# Side-chain swaps in a minibinder against NrdR

The target is the transcriptional repressor NrdR from Prochlorococcus: MQCPTCQNTDSRVLESRSADSGKSVRRRRECLNCSFRFTTYERVESMPVSVLKKDGSRELFDKQKLFTGISRACEKTNFSSEAIINFVDGIESQIVQDTNKDIKSSQIGELILKNLRKENEVAYIRYASVYRKFNGVKDFISTLESLKGSSKNQLASIS

The starting design is a 76-residue minibinder: FSGMSDEELDAIENQAMDELFDELGLDEYERENYREIYRYYYRLRRKAARGDEDARELMILARDLLRAMVEIIRFQ

Here is the predicted structure of the unmutated complex.
């Protein structure tokens, strides 16, 4: 293992610990040339997950793309940034564990909907409304009226 | 925005839609569907600019919902 400071390849392991629920080994190392101490992680190499898109194209599963999409869709909800991070980590773990080859983008969307329903009902309603895609302007208008809700009409009536 | 004719606004809005739809890779059917939705949003925006408070409230909701829709399309 190459030392980050002097590039010497000889080091000794000072300590090893199980990490990530046993999925990796954290090692504390000391360079035999310069005594610099550094940390390494060892993991089983896993096959990348391929996402089959709606248009028939393929791309590698990307946790950051998933995070960005969920974060944007859940803006203006009470779904906190920390809760979104934990939610995305859970979705990633389930995809990696249950799928070793390919997954359809529609399957990822359904998984998100299923788990959002448990986590945050407002975020679920917002995401589900947009995920099923609008069928014409009438569908869009109906969704706006639903989001507006009776509470706004009650507030306008009281004021 | 201020001082523009309806024709000038239409041209700007059409250009913005075409650029967005090209970025999203929408097919011709999807473009027609979403073009109708965005034109409704633009009408709300014009009404809101004229002082229609009901249109303003709907315009804000529509803007937020369209932003979310764009992100879901980009993800898929």
């Amino acid at each position: 293992m190459q030392c980050p400071t002097c590039q010497n390849t000889d080091s000794r392991v000072l300590e090893s610990r199980s990490a990530d629920s046993g999925k990796s080994v954290r090692r504390r190392r000391e360079c035999l040339n310069c005594s610099f101490r550094f940390t390494t992680y060892e993991r089983v190499e896993s096959m990348p997950v391929s996402v089959l898109k709606k248009d028939g194209s393929r791309e590698l599963f990307d946790k950051q793309k998933l995070f960005t999409g969920i974060s944007r869709a859940c803006e203006k909800t009470n779904f906190s940034s920390e809760a979104i991070i934990n939610f995305v980590d859970g979705i990633e773990s389930q995809i990696v564990q249950d799928t070793n080859k390919d997954i359809k983008s529609s399957q990822i969307g359904e998984l998100i909907l299923k788990n959002l329903r448990k986590e945050n009902e407002v975020a679920y309603i917002r995401y589900a409304s947009v995920y099923r895609k609008f069928n014409g302007v009438k569908d869009f208008i109906s969704t706006l009226e639903s989001l507006k809700g009776s509470s706004k009409n009650q507030l306008a009536s009281i004021s | 925005f201020s001082g523009m004719s309806d024709e000038e606004l239409d041209a700007i809005e059409n250009q913005a839609m075409d650029e967005l739809f090209d970025e999203l890779g929408l097919d011709e059917y999807e473009r027609e569907n979403y073009r109708e939705i965005y034109r409704y949003y633009y009408r709300l925006r014009r009404k809101a600019a004229r002082g229609d408070e009901d249109a303003r409230e709907l315009m804000i909701l529509a803007r937020d919902l369209l932003r979310a829709m764009v992100e879901i399309i980009r993800f898929q």

In the starting complex, binder helix 2 lies against target F134, G136, V137, F140 and I141. Helix 3 runs from target L144 and K148, past Y127 and V130, to target K65 and L66. The site mixes nonpolar side chains with lysines and arginines. All structures and effects described here come from comparing computed models, not from measurement.

Each round applies one or more swaps to the template, the best design up to that point. Swaps are always in the binder, and target residues are identified as such.

## The target surface from Y127 to L144

Round 1 tests I72P near the end of helix 3, where the isoleucine rests against target A73, Y127 and V130. Predicted binding is reduced. The variant has no reliable bound arrangement, so its contacts cannot be read. Proline lacks a backbone amide hydrogen and probably distorts this stretch of helix.

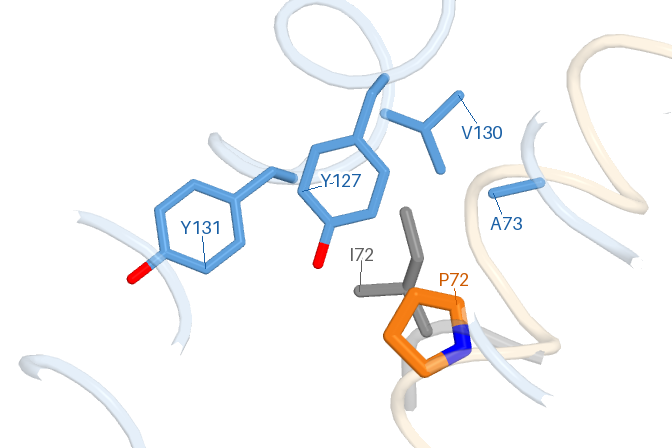
I72P beside target A73, Y127, V130 and Y131, with the old side chain in gray, the new one in orange and target residues in blue. Here and below, any dashes link polar atoms that lie close in one sampled model; the text goes by what most predictions agree on, which may be fewer bonds.

Round 2 combines Y40E/A62E. Y40 on helix 2 covers target V137, F140 and I141, while A62 on helix 3 meets target F140 and L144. The pair is predicted to be very harmful, and the binder cannot be placed with confidence. Burying carboxylates against a nonpolar patch is a likely cause, although the cost cannot be assigned to either swap alone.

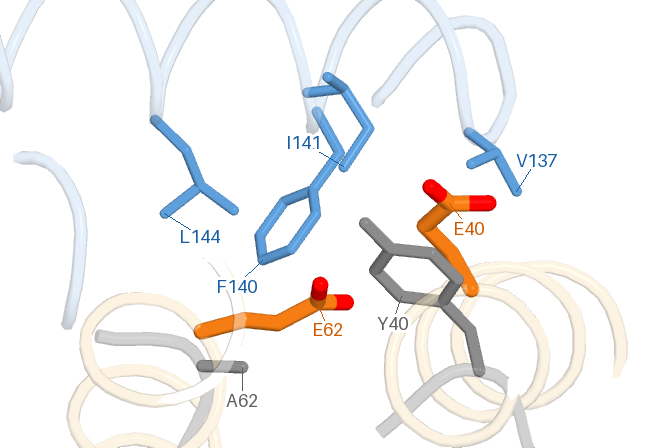
Y40E/A62E with target V137, F140, I141 and L144.

Round 3 introduces E36W on helix 2, where the glutamate only grazes target V137. Predicted binding is essentially unchanged, and the swap is not kept. Tryptophan makes the same marginal contact, which suggests that the position is too peripheral for a large ring to find a partner.

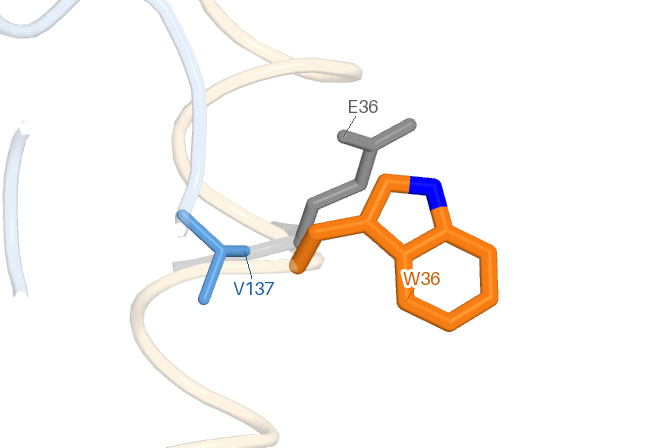
E36W next to target V137.

In round 4, I72V shortens the side chain that meets target A73, Y127 and V130. The swap is predicted to be harmless but brings no gain, so the starting design remains the template. Valine retains only the contact with target V130. Its tolerance suggests that proline's penalty arises more from the backbone than from lost side-chain packing.

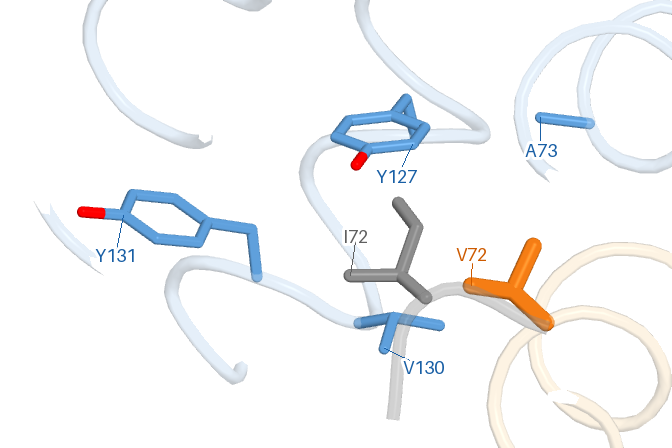
I72V among target A73, Y127, V130 and Y131.

## Helix 3 near target K148 and K76

Round 5 pairs L58Y/D64M. L58 lies just within reach of target L144 and K148. D64 forms a salt bridge with target K76 and a backbone-mediated hydrogen bond with target R126. Predicted binding is improved, and both swaps enter the template.

Y58 now lies against target L144, E145 and K148, whereas M64 gives up the aspartate's interactions and only brushes target E75, R126 and L147. Elsewhere, binder D54 gains a salt bridge with target K148, binder L65 reaches target L144, and binder Q76 forms a main-chain hydrogen bond with target K54. Binder R63 also no longer sits near the like charge of target K76. Fuller packing and less repulsion may both contribute, but this round does not separate the swaps.

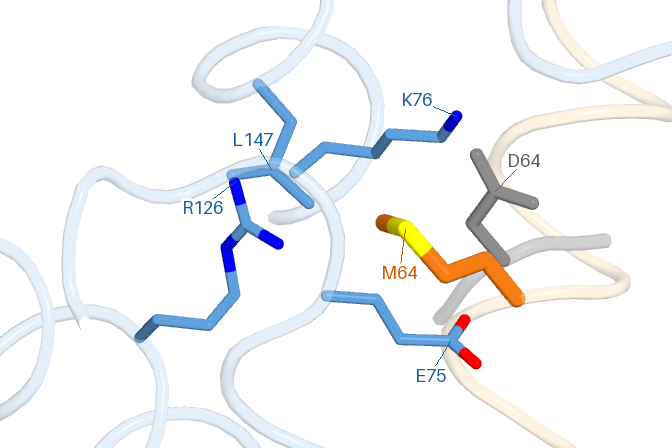
D64M with target E75, K76, R126 and L147.

## The binder's C-terminal end

Round 6 tests I60V/F75V. I60 has no persistent target contact, while F75 sits against target K65, L66 and I108 and makes a backbone hydrogen bond with target K53. Together the swaps are predicted to be harmful. V60 stays out of the interface, and V75 keeps only target K65. Among other shifts, binder L65 and M69 lose contact with target F134. The shorter reach at position 75 is a plausible cause, though it is not isolated.

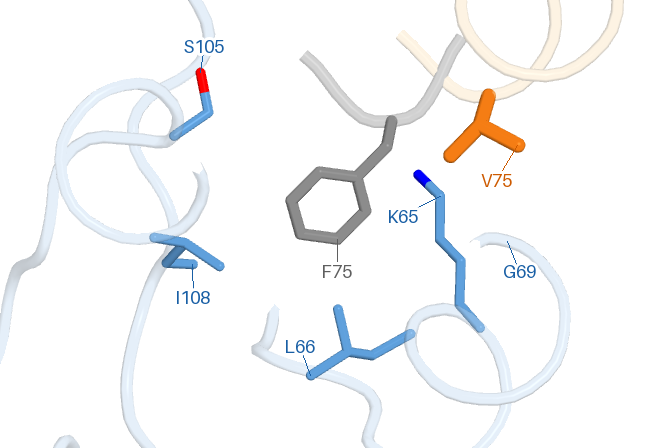
F75V with target K65, L66, G69, S105 and I108.

Round 7 makes the single swap F75M, replacing the ring that contacts target K65, L66 and I108. Predicted binding is about the same, and the template keeps phenylalanine. Methionine preserves the backbone bond with target K53 and settles against target G69 and Y127 instead. A long, flexible nonpolar chain apparently finds packing of similar value.

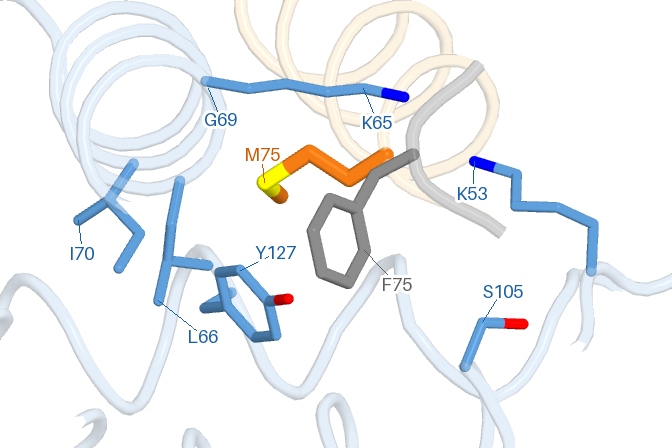
F75M among target K53, K65, L66, G69 and Y127.

In round 8, I73A trims a helix 3 side chain that leans on target K133. This reduces predicted binding. Alanine makes no lasting target contact; binder M69 gains target V130, but binder L65 loses target F134. The isoleucine may be useful because it covers the hydrocarbon part of the lysine, a packing surface that is easy to overlook on a charged residue.

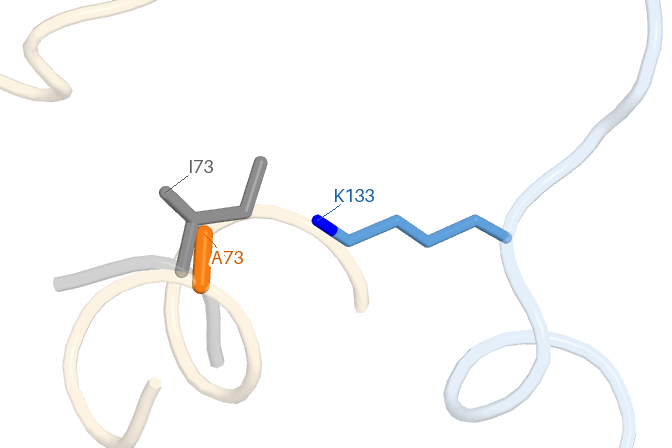
I73A beside target K133.

## The target-facing side of helix 3

Round 9 applies L65K in the middle of the interface, where leucine is surrounded by target F134, F140, T143, L144 and L147. Predicted binding is sharply reduced, and no dependable complex emerges. The lysine's charge would probably have to shed water in a largely nonpolar pocket, with no acidic partner to compensate.

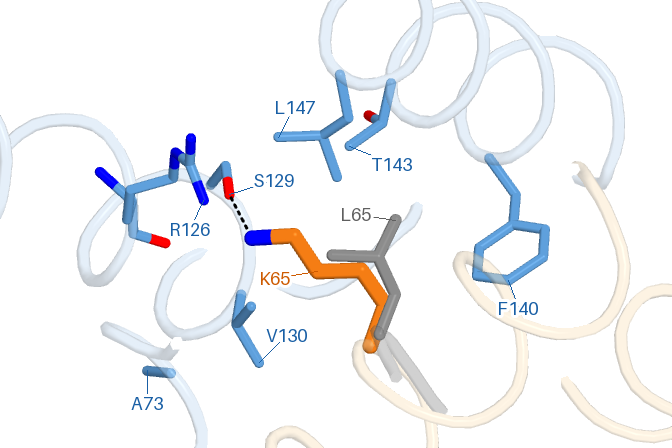
L65K with target R126, V130, F140, T143 and L147.

Round 10, Y58F, removes the hydroxyl from the tyrosine lying against target L144, E145 and K148. The swap is predicted to be harmful. Phenylalanine keeps target L144 and E145 but loses K148, and the salt bridge from binder D54 to that lysine disappears, as does the contact of binder L65 with target F134. The hydroxyl may help to position the lysine. This supports a role for Y58 in round 5, while leaving that of M64 open.

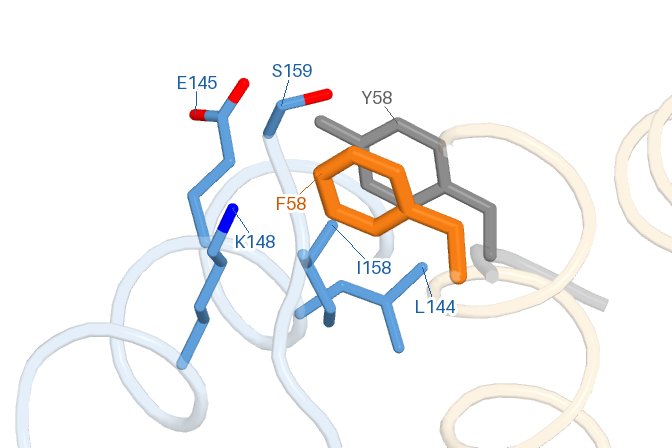
Y58F near target L144, E145 and K148.

Round 11 tests A68I, at an alanine facing target R72, A73 and V130. Predicted binding is greatly improved, and the swap joins L58Y/D64M in the template. Isoleucine keeps those neighbors and extends to target R126 and Y127. Binder L65 and M69 both gain target V130 while losing F134, and binder F75 loses its backbone bond with target K53. The larger nonpolar side chain appears to fill space between target helices that alanine leaves empty.

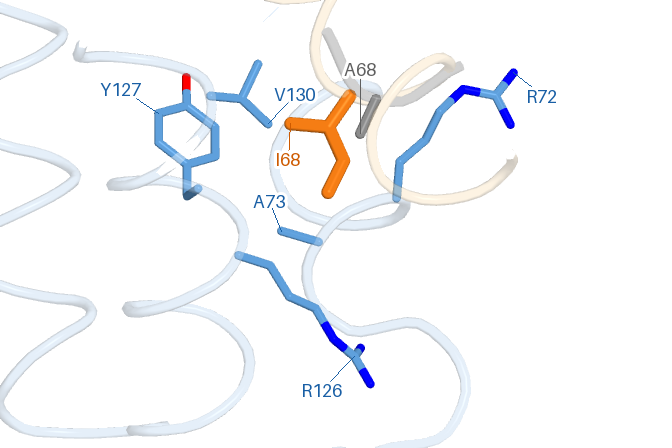
A68I among target R72, A73, R126, Y127 and V130.

Round 12 introduces L65Y. In this template the leucine touches target R126, V130, F140, L144 and L147. The swap is predicted to be strongly harmful. Tyrosine retains most of these partners and adds target F134 and T143, but loses target F140, while binder Q76 loses a backbone hydrogen bond with target S105. The contacts alone do not explain so large an effect. As with lysine, a polar tip on a longer side chain may suit this pocket poorly.

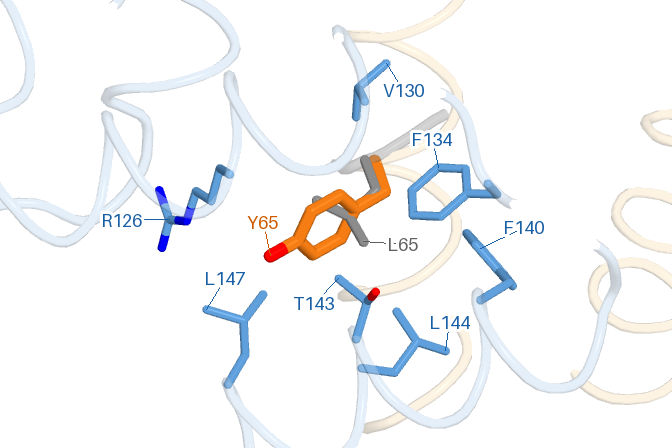
L65Y with target R126, V130, F134, F140, T143, L144 and L147.

In round 13, I68V takes one carbon from the side chain lodged among target R72, A73, R126, Y127 and V130. Predicted binding is reduced. Valine no longer reaches target R72, though it keeps the other partners, and binder R74 replaces binder R67 as the like charge near that arginine. Less complete filling is the likely reason. The same shortening is tolerated at position 72, so the value of a methyl group depends on its surroundings.

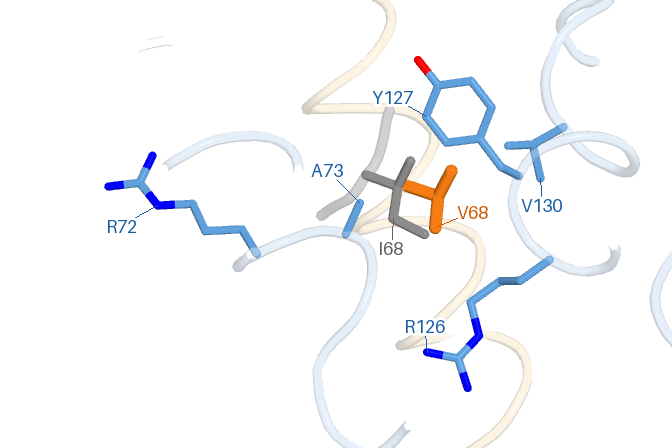
I68V with target R72, A73, R126, Y127 and V130.

Round 14, I68N, puts an amide in place of the same isoleucine, between target A73, Y127, V130 and their neighbors. Predicted binding is reduced by a wide margin. Asparagine makes only a glancing contact with target R126. Binder L65 also loses target V130 and L144, and the salt bridge from binder E30 to target K54 breaks. A small polar group probably cannot sustain the packing here, which loosens other parts of the interface.

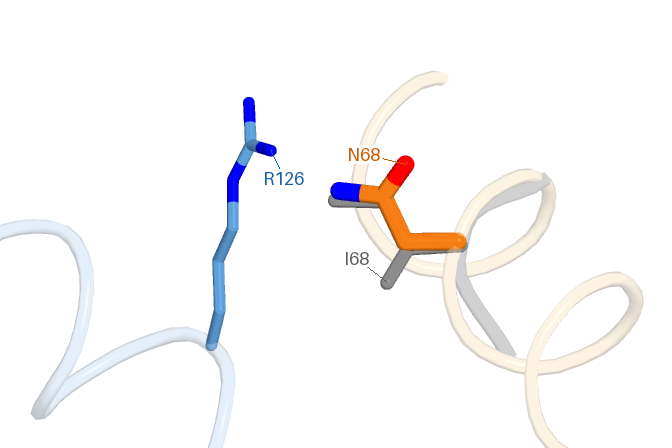
I68N beside target R126.

Round 15 combines L66F/I68R. Binder L66 rests on target F140, and I68 occupies the space bordered by target R72, A73, R126, Y127 and V130. The pair is predicted to be very harmful and leaves the binder's placement uncertain. Arginine could be repelled by the target's arginines, and phenylalanine could crowd target F140, but their effects cannot be told apart.

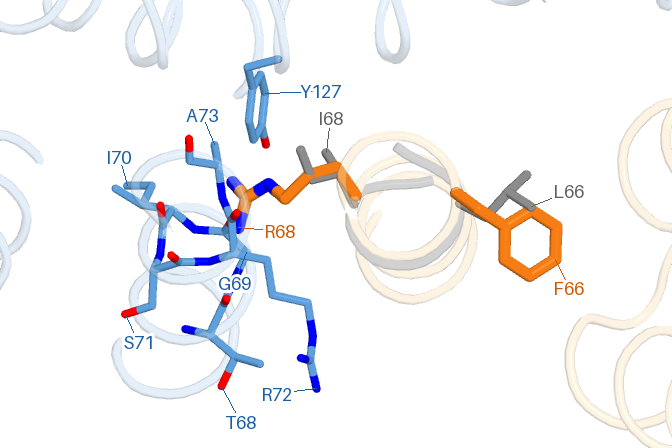
L66F/I68R overlaid on the template's pose, with target T68, G69, R72, A73 and Y127.

## The patch around target K65 and L66

Round 16 tests F75K, at a ring that now contacts target L66, S105 and I108. Predicted binding is greatly reduced, with no trustworthy bound geometry. Lysine probably fits the nonpolar surface poorly, and it brings positive charge into a region that already holds target K53 and K65.

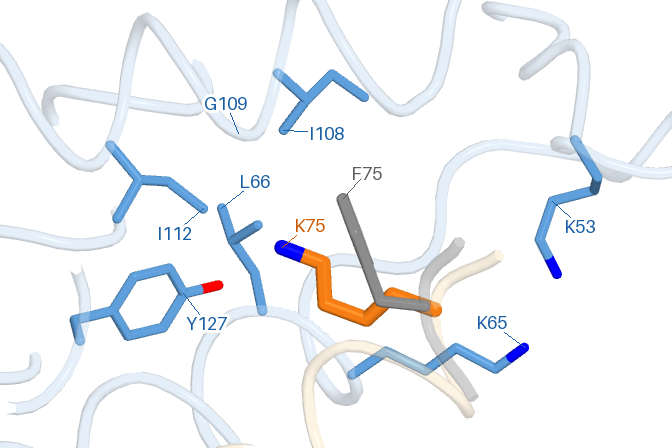
F75K overlaid on the template's pose, with target K53, K65, L66, I108 and I112.

Round 17 applies F75M to the current template, again replacing the ring against target L66, S105 and I108. The swap is predicted to be helpful and is carried forward. Methionine lies along target K65 and L66, and binder R74 gains a backbone hydrogen bond with target K65, although binder E71 loses its salt bridge with target R72.

The same swap is neutral in round 7, and the two templates differ only by A68I. That change may reseat the end of helix 3 so that a flexible chain fits better than a rigid ring.

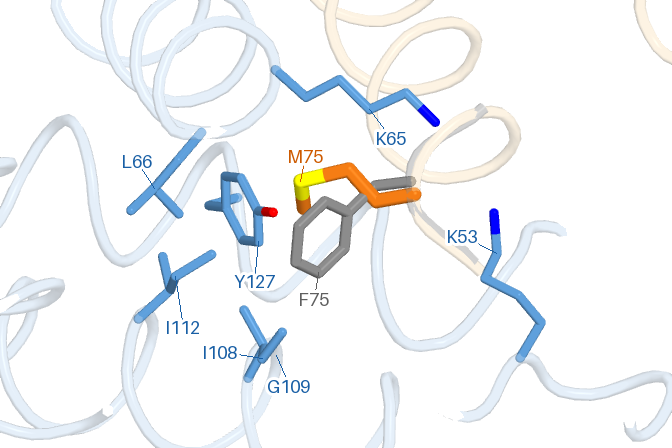
F75M with target K53, K65, L66, I108, I112 and Y127.

## The flanks of helix 3

Round 18 makes the swap I60L, at a residue with no regular partner on the target. Predicted binding is effectively unchanged, and the template keeps isoleucine. Leucine likewise stays clear of the target, as might be expected for a conservative exchange outside the contact surface.

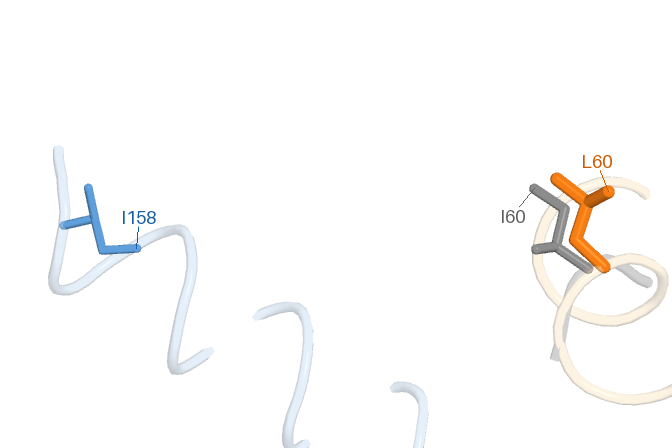
I60L shown with target I158.

Round 19 introduces L66K, where the binder's leucine presses against target F140. The swap is predicted to be highly harmful. Lysine only skims that ring, and contacts are lost along the helix: binder L65 with target R126, binder E71 with target T68, and binder M75 with target K65. Nonpolar packing on target F140 therefore seems to help seat much of helix 3.

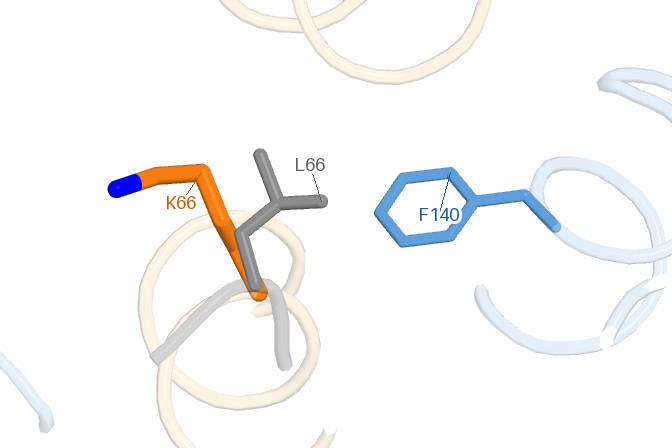
L66K beside target F140.

## The interface as a whole

The best design is the template from round 17, which carries L58Y/D64M/A68I/F75M. Its predicted binding is greatly improved over the start, and its interface is modelled with confidence.

Its sequence is: FSGMSDEELDAIENQAMDELFDELGLDEYERENYREIYRYYYRLRRKAARGDEDAREYMILARMLLRIMVEIIRMQ

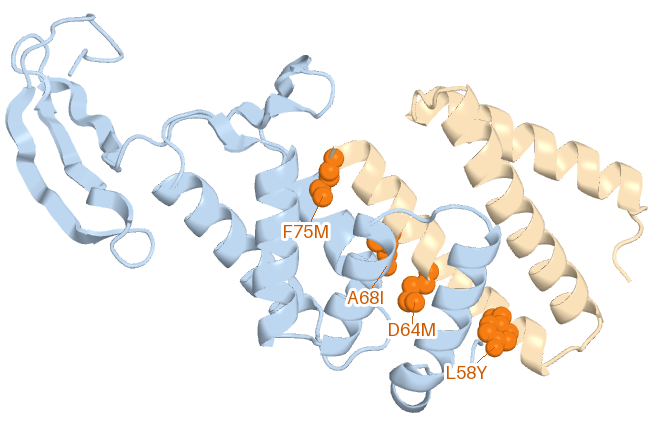
The whole final complex, with the target in pale blue, the binder in pale orange and side chains that differ from the start as orange spheres.

The predictions favor a continuous nonpolar face on helix 3, with each side chain sized to its site. Binder position 68 does best with isoleucine, which fills the space beside target A73, Y127 and V130 better than alanine or valine. Positions 65 and 66 favor leucine against target F140 and its surroundings. Y40 and A62 cover the same target patch and are best left uncharged, although they are tested only together. Position 72 accepts isoleucine or valine, and position 73 prefers isoleucine to alanine.

Toward the ends of the interface, the predictions favor tyrosine over phenylalanine at position 58, where binder D54 and E57 form nearby salt bridges with target K148. Position 75 suits a sizeable nonpolar residue, with methionine preferred once I68 is present. The single swaps at positions 36 and 60 offer nothing, and the separate value of M64 is unknown. The changes to avoid are charged or polar side chains on the buried face, tyrosine at 65, proline at 72, and trimming the side chains at 68 and 73.